Substitutions in a nanobody against a Bacillaceae DUF4489 protein

Target, a DUF4489 domain-containing protein from Bacillaceae (possibly a single domain of it): MQTIPFLNCGKVFKVNLPKKLMNNDPPINLAAVKVNPRNIEMPCVLFNYSQILEFEIFGLNPSLSIVYRLVRKSNHTGKIKVLEKWTYKASEIFPTVVQNIKSIEPLVLNFCDCLDDRSNKSFTYIVQIEEIIVNNATFNITNQEISAIVSCGESE

Starting nanobody, numbered sequentially along the chain: QVQLVESGGGLVQAGGSLRLSCAASGFTFSIHAMYWYRQAPGKEREWVAAIEVDGGTTRYADSVKGRFTISRDNAKNTVYLQMNSLKPEDTAVYYCNVWLDDEEDPGANYWGQGTQVTVSA

In silico complex, binder last:
């Protein structure tokens, strides 16, 4: 019997991020963590993902928009459920001087996922980017971490 | 061992059609989305089409939408790309792709050897 709560550490993927990613493009997988809730009825999972976003803005009216999403994939059927989306935006509307500005920002994405009992087999959380829109900007993602803490939900 | 083997490429006149196949082995095909990419000479590899595990949810690059159709047969572990109304700009090596996130090889992209498609004017 595994002691609860327990921690699952995930894996970060080395990916080449494009300058543009639109709704029609396949999402880019950033990181994943597997969870096996086995004997736990109605488990709740605290999902954590963190990264550093480095970006540079330049020119007039620069902007950067990145849409992240969290999906849960059944390791039994392969079906995907989108659990949550987050949008990061950076822009400057009234620049007084055209110059290069660099920024380094930590980002944290959390989600609490409480599952229905008995039908839940092993599954994988995947953090994806589904959209990238840039104007007079560049960016890079570093220092990524992903994990999940599995706990007991309350029994009815 | 994961293997993806493309076939069905060839030389075709503009306006013609080809059907590409990708035979998959070494993993549980039915639980993974499948992708087609292509790479023209001197260019970066670009995404063409995707199909989800249910076989009915499909996505296409704007350049091929309406002309190409991706499909899968989970009983045969095979993904297909039906290419109609071919243009010279479609000339490329076409690759089948899968992203595996299972315990034994998490996060790995697998590619086939590719099949050449050449569209003459």
């Amino acid at each position: 019997m595994q002691t609860i709560p327990f921690l699952n550490c995930g894996k970060v993927f080395k990916v080449n991020l494009p300058k543009k990613l639109m709704n029609n493009d396949p999402p880019i997988n950033l990181a994943a963590v597997k969870v096996n809730p086995r004997n736990i009825e109605m488990p709740c999972v605290l999902f954590n993902y963190s990264q550093i976003l480095e970006f540079e803005i330049f020119g007039l009216n620069p902007s950067l928009s990145i849409v992240y999403r969290l999906v849960r994939k059944s390791n039994h059927t392969g079906k995907i459920k989108v659990l949550e989306k987050w949008t990061y935006k950076a822009s400057e509307i009234f620049p007084t001087v055209v110059q290069n500005i660099k920024s380094i920002e930590p980002l944290v994405l959390n989600f609490c996922d409480c599952l229905d009992d008995r039908s839940n087999k092993s599954f994988t959380y995947i953090v994806q980017i589904e959209e990238i829109i840039v104007n007079n900007a560049t960016f890079n993602i570093t220092n990524q971490e992903i994990s999940a803490i599995v706990s007991c939900g309350e029994s009815e | 061992q994961v293997q993806l083997v493309e076939s069905g490429g060839g030389l075709v006149q503009a306006g013609g059609s080809l059907r590409l196949s990708c035979a998959a082995s070494g993993f549980t095909f039915s639980i993974h989305a499948m992708y087609w990419y292509r790479q023209a000479p001197g260019k970066e590899r670009e995404w063409v089409a995707a199909i989800e595990v249910d076989g009915g949810t499909t996505r296409y690059a704007d350049s091929v939408k309406g002309r190409f159709t991706i499909s899968r047969d989970n009983a045969k572990n095979t993904v297909y790309l039906q290419m109609n109304s071919l243009k010279p700009e479609d000339t490329a090596v076409y690759y089948c792709n899968v992203w595996l996130d299972d315990e034994e090889d998490p996060g790995a992209n697998y590619w086939g050897q590719g099949t050449q498609v050449t569209v003459s004017a």

Every structure here, like every gain, loss or neutral effect, was computed rather than measured.

Round 1. V53T/R59G/D101S/D102P was predicted to be strongly unfavorable, with no reliable binding pose. In the starting nanobody's CDR2, V53 had rested against target G78 and K79, and R59 had hydrogen-bonded to the backbone of target N23 and D25. In CDR3, the D101 backbone had hydrogen-bonded to target K34, which D102 grazed. Glycine cannot replace arginine's side-chain bonds and proline constrains a loop, so several causes were plausible. The starting design remained the incumbent.

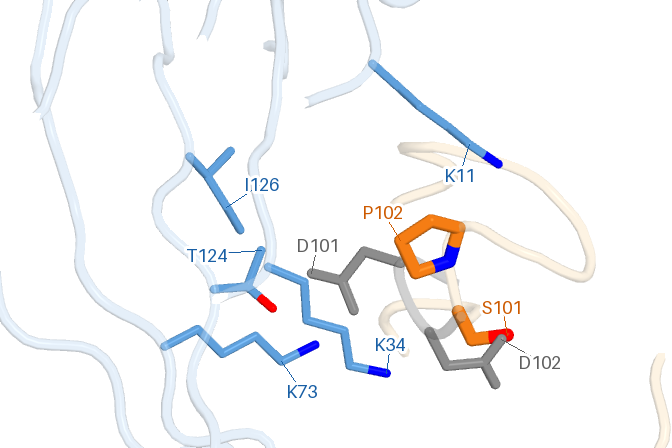
D101S/D102P near target K11, K34 and K73, with old side chains gray, new ones orange and target residues blue. Each close-up shows one of several predicted models, with close polar atoms joined by dashes; the discussion ignores those that don't recur across predictions.

Round 2. With Y35R/D101E, the modelled interaction was essentially undisturbed. CDR1 position 35 lay against target P26 as either residue. The longer E101 traded the bond to target K34 for a salt bridge with target K73 and packing on target I126, while binder W99 picked up target V15. These contacts brought no net benefit, and the incumbent stayed.

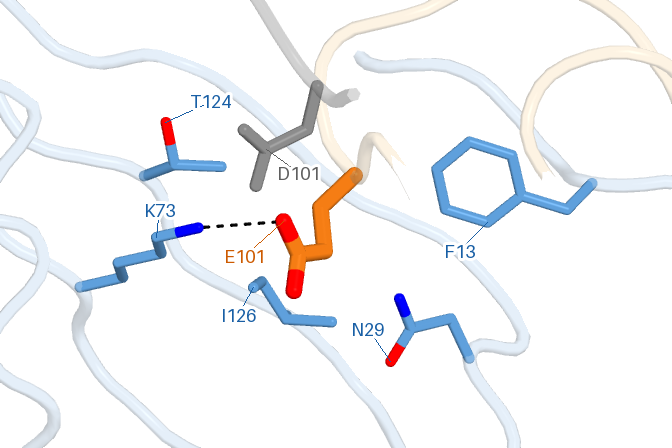
D101E with target K73, T124 and I126.

Round 3. My read on W99F/G107K, both in CDR3: probably a gain in predicted affinity. F99 kept tryptophan's packing on target F13 and N29, while K107 lost glycine's faint touch on target F13. Binder D101 now met target I126, and binder A108 met target F13. The smaller ring may have let the loop settle closer. This design became the incumbent.

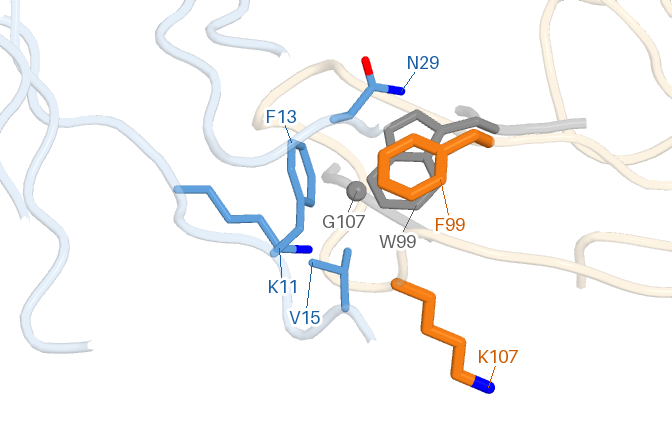
W99F/G107K beside target K11, F13 and N29.

Round 4. For E104Q/A108L in CDR3, the prediction was very unfavorable, and no dependable pose emerged. E104 had only brushed target K34, but A108 had sat against target F13. Leucine may have been too bulky there, although the lost negative charge could also have mattered. Neither was kept.

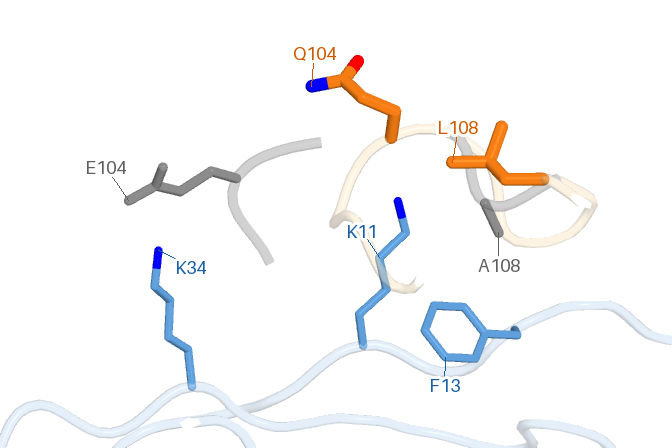
E104Q/A108L near target K11, F13 and K34.

Round 5. Due to F99W/E104D, the predicted interaction was severely undermined, leaving no credible pose. The pair enlarged the ring facing target F13 and N29 and shortened an acid that skimmed target K34. Since the starting design had accommodated W99, the contacts did not explain so large a drop. The incumbent stood.

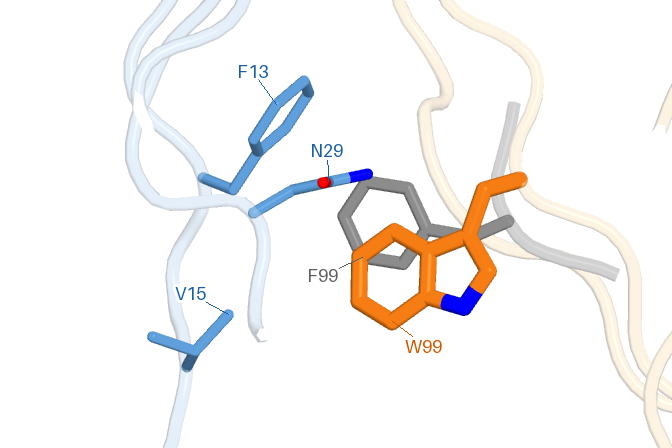
F99W with target F13, V15 and N29.

Round 6. My read on S30E/A108P: probably a large loss in predicted affinity, with the pose unresolved. S30 in CDR1 had scarcely reached target T77, whereas A108 had packed against target F13. Proline may have distorted CDR3 there, though the added charge at position 30 was another candidate. Both were dropped.

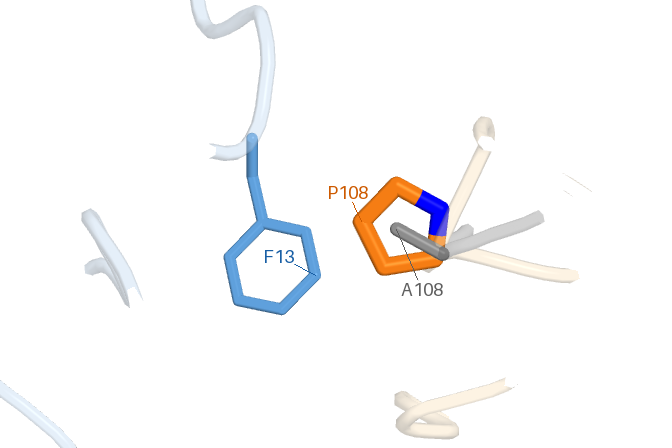
A108P beside target F13.

Round 7. I31L/F99D came out as highly unfavorable in the prediction, without a trustworthy pose. I31 in CDR1 had lain against target N75, T77 and G78, its backbone hydrogen-bonded to target K73. Leucine changed the branching there, while aspartate put a charge against the nonpolar ring of target F13, plausibly the costlier change. The incumbent was retained.

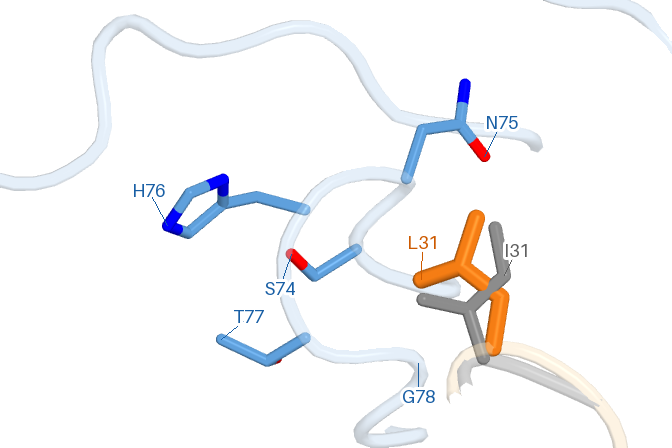
I31L, overlaid on the earlier design's pose, with target N75, T77 and G78.

Round 8. With I31K/F99W, the modelled interaction was badly weakened and could not be placed reliably. Lysine brought a positive charge near target K73, and tryptophan again added bulk at target F13. Both returns to W99 had now fared poorly, but each came with a second substitution. The pair was discarded.

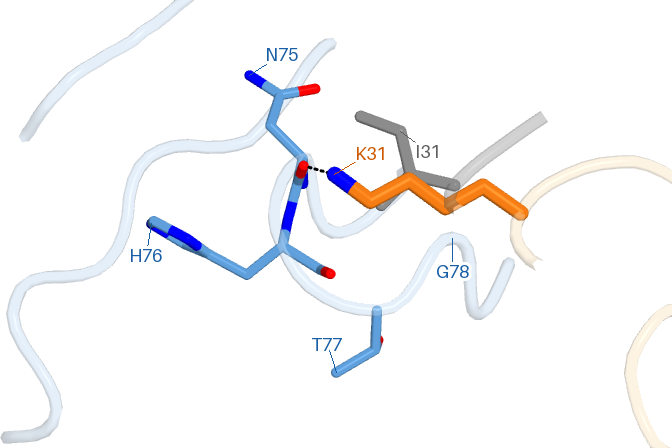
I31K beside target N75, H76, T77 and G78.

Round 9. My read on E103R/K107G in CDR3: probably a gain in predicted affinity. E103 had packed on target K34 and hydrogen-bonded to its backbone, whereas R103 made no lasting contact. Neither residue at position 107 held the target, and binder I31 lost target G78. The contacts did not account for the gain. This became the incumbent, keeping F99 and restoring the original G107.

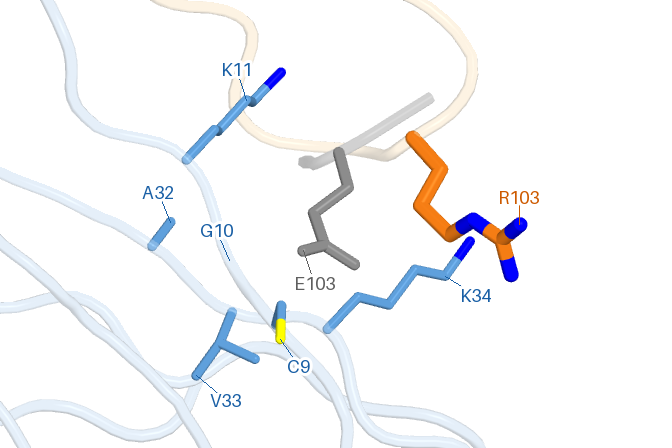
E103R near target K11, V33 and K34.

Round 10. The forecast for E52I/F99I was strongly unfavorable, with no settled pose. E52 in CDR2 had made no stable target contact. I99 was still hydrophobic but lacked the flat ring that had met target F13 and N29, suggesting that hydrophobicity alone might not suffice. Neither was carried forward.

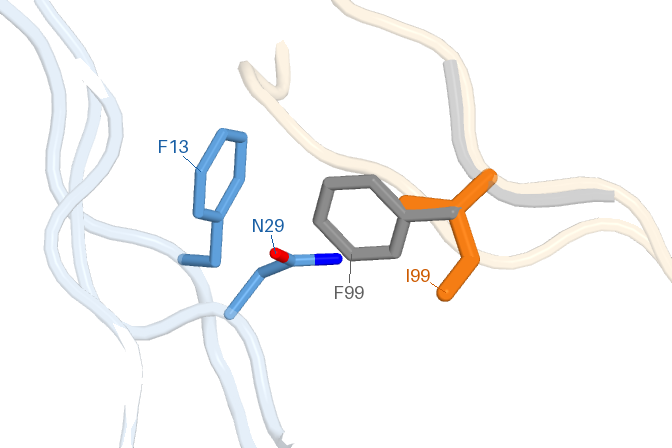
F99I, overlaid on the earlier design's pose, with target F13 and N29.

Round 11. Due to F99T/D105Q/P106Q/G107H, the predicted interaction was greatly undermined and the pose moved. T99 still reached target N29 but lost target F13. CDR3 positions 105 to 107 had no persistent contacts before or after. The missing ring was the likeliest cause, although replacing proline and glycine could have reshaped the loop. The incumbent stayed.

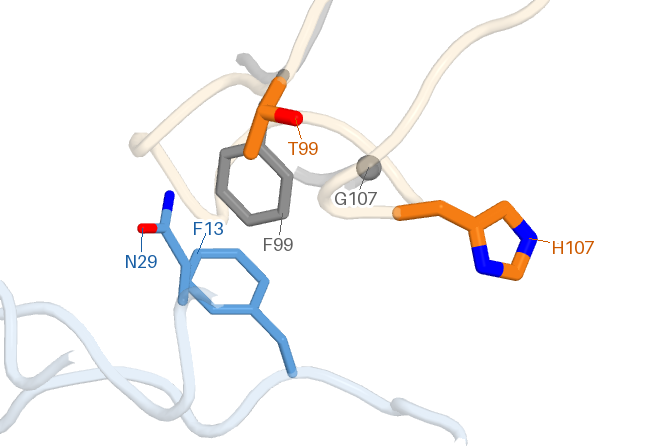
F99T/G107H with target F13 and N29.

Round 12. My read on R59K/D105L: probably a steep loss in predicted affinity, with no convincing pose. In the incumbent, R59 hydrogen-bonded to the backbone of target N24, while D105 had no firm contact. Lysine kept the charge but lacked arginine's reach and spread of hydrogen-bond donors, which may have mattered. Both were set aside.

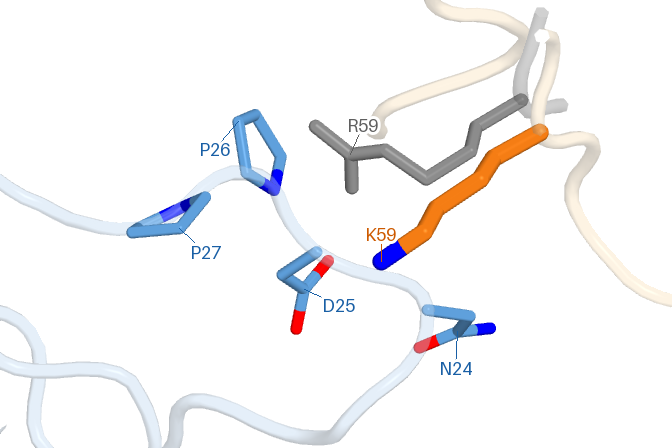
R59K beside target N24, D25 and P26.

Round 13. V53F/R59Y was computed to be very unfavorable, and its pose was uncertain. Phenylalanine may have crowded target G78 and K79, where valine had fitted, and tyrosine may have been unable to reproduce arginine's bond to target N24. The incumbent was unchanged.

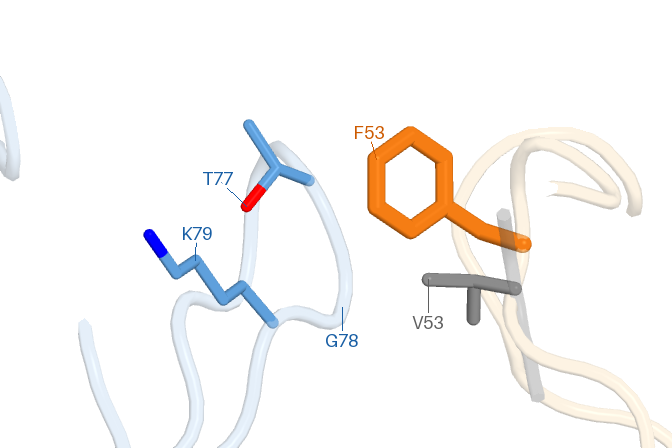
V53F with target T77, G78 and K79.

Round 14. With A33I/E104D/A108G/N109T, the predicted interaction was greatly reinforced. I33 in CDR1 and D104 in CDR3 gained light touches on target I80 and K11, respectively. G108 only grazed target F13, where alanine had packed, and position 109 stayed without steady contact. Binder D101 exchanged packing on target I126 for a hydrogen bond to target T124, and binder H32 lost its bond to target K73. CDR3 may have reseated, but no single substitution could be credited. All four entered the incumbent, including E104D, which had been part of round 5's losing pair.

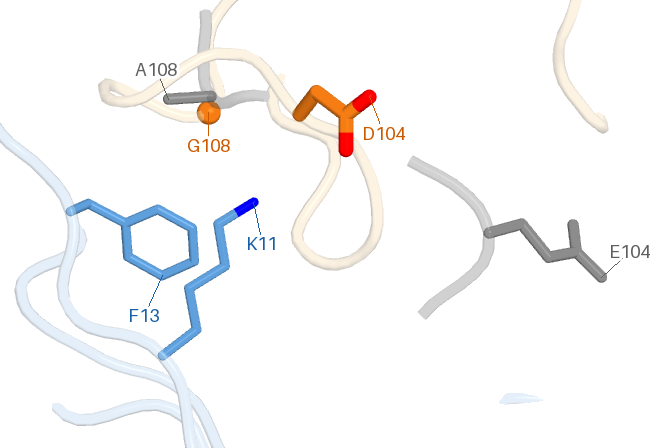
E104D/A108G near target K11 and F13.

Round 15. My read on F99G/D105V: probably a major loss in predicted affinity, with no reliable pose. Glycine removed the side chain facing target F13 and N29, and valine removed an acid that had lightly touched target K11. Neither was kept.

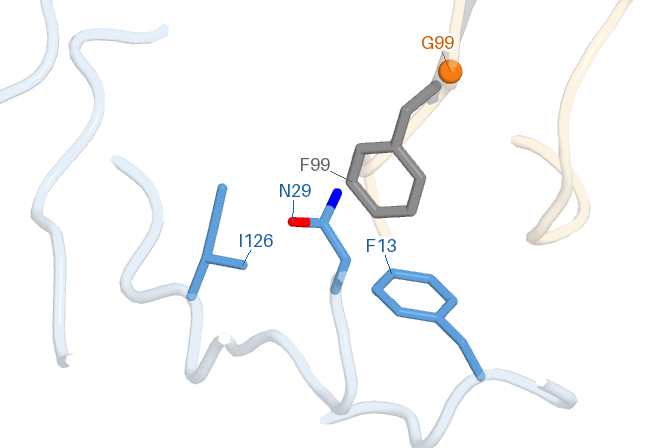
F99G with target F13, N29 and I126.

The best design came from round 14. It carried A33I/W99F/E103R/E104D/A108G/N109T and was predicted to bind far better than the start, with a confidently modelled interface.

Final nanobody: QVQLVESGGGLVQAGGSLRLSCAASGFTFSIHIMYWYRQAPGKEREWVAAIEVDGGTTRYADSVKGRFTISRDNAKNTVYLQMNSLKPEDTAVYYCNVFLDDRDDPGGTYWGQGTQVTVSA

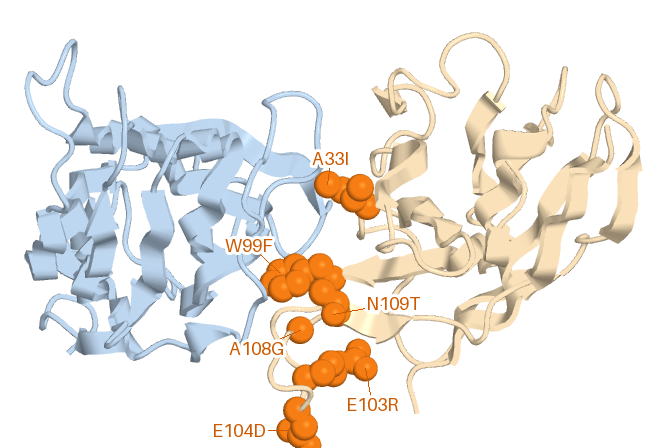
The final complex, with the target pale blue, the binder pale orange and side chains that differ from the start as orange spheres.

For this target, the predictions favored an aromatic ring at binder position 99, preferably phenylalanine, against target F13 and N29. At the target's N24–P26 loop, they favored keeping R59 for its hydrogen bond to the N24 backbone, alongside packing by Y35 and framework W47 and a backbone bond from framework Y60. The compact hydrophobic residues I31 and V53 covered target T77 and G78. In CDR3, the acidic D101 formed a salt bridge with target K73 and a hydrogen bond to target T124, while the backbones of R103 and P106 bonded to target K11 and K14, respectively. Binder position 108 appeared to need a small residue.

The predictions disfavored designs with a nonaromatic residue at binder position 99, leucine or proline at 108, or replacements for I31, V53 or R59. Because substitutions always came in groups, each of these preferences remained an inference.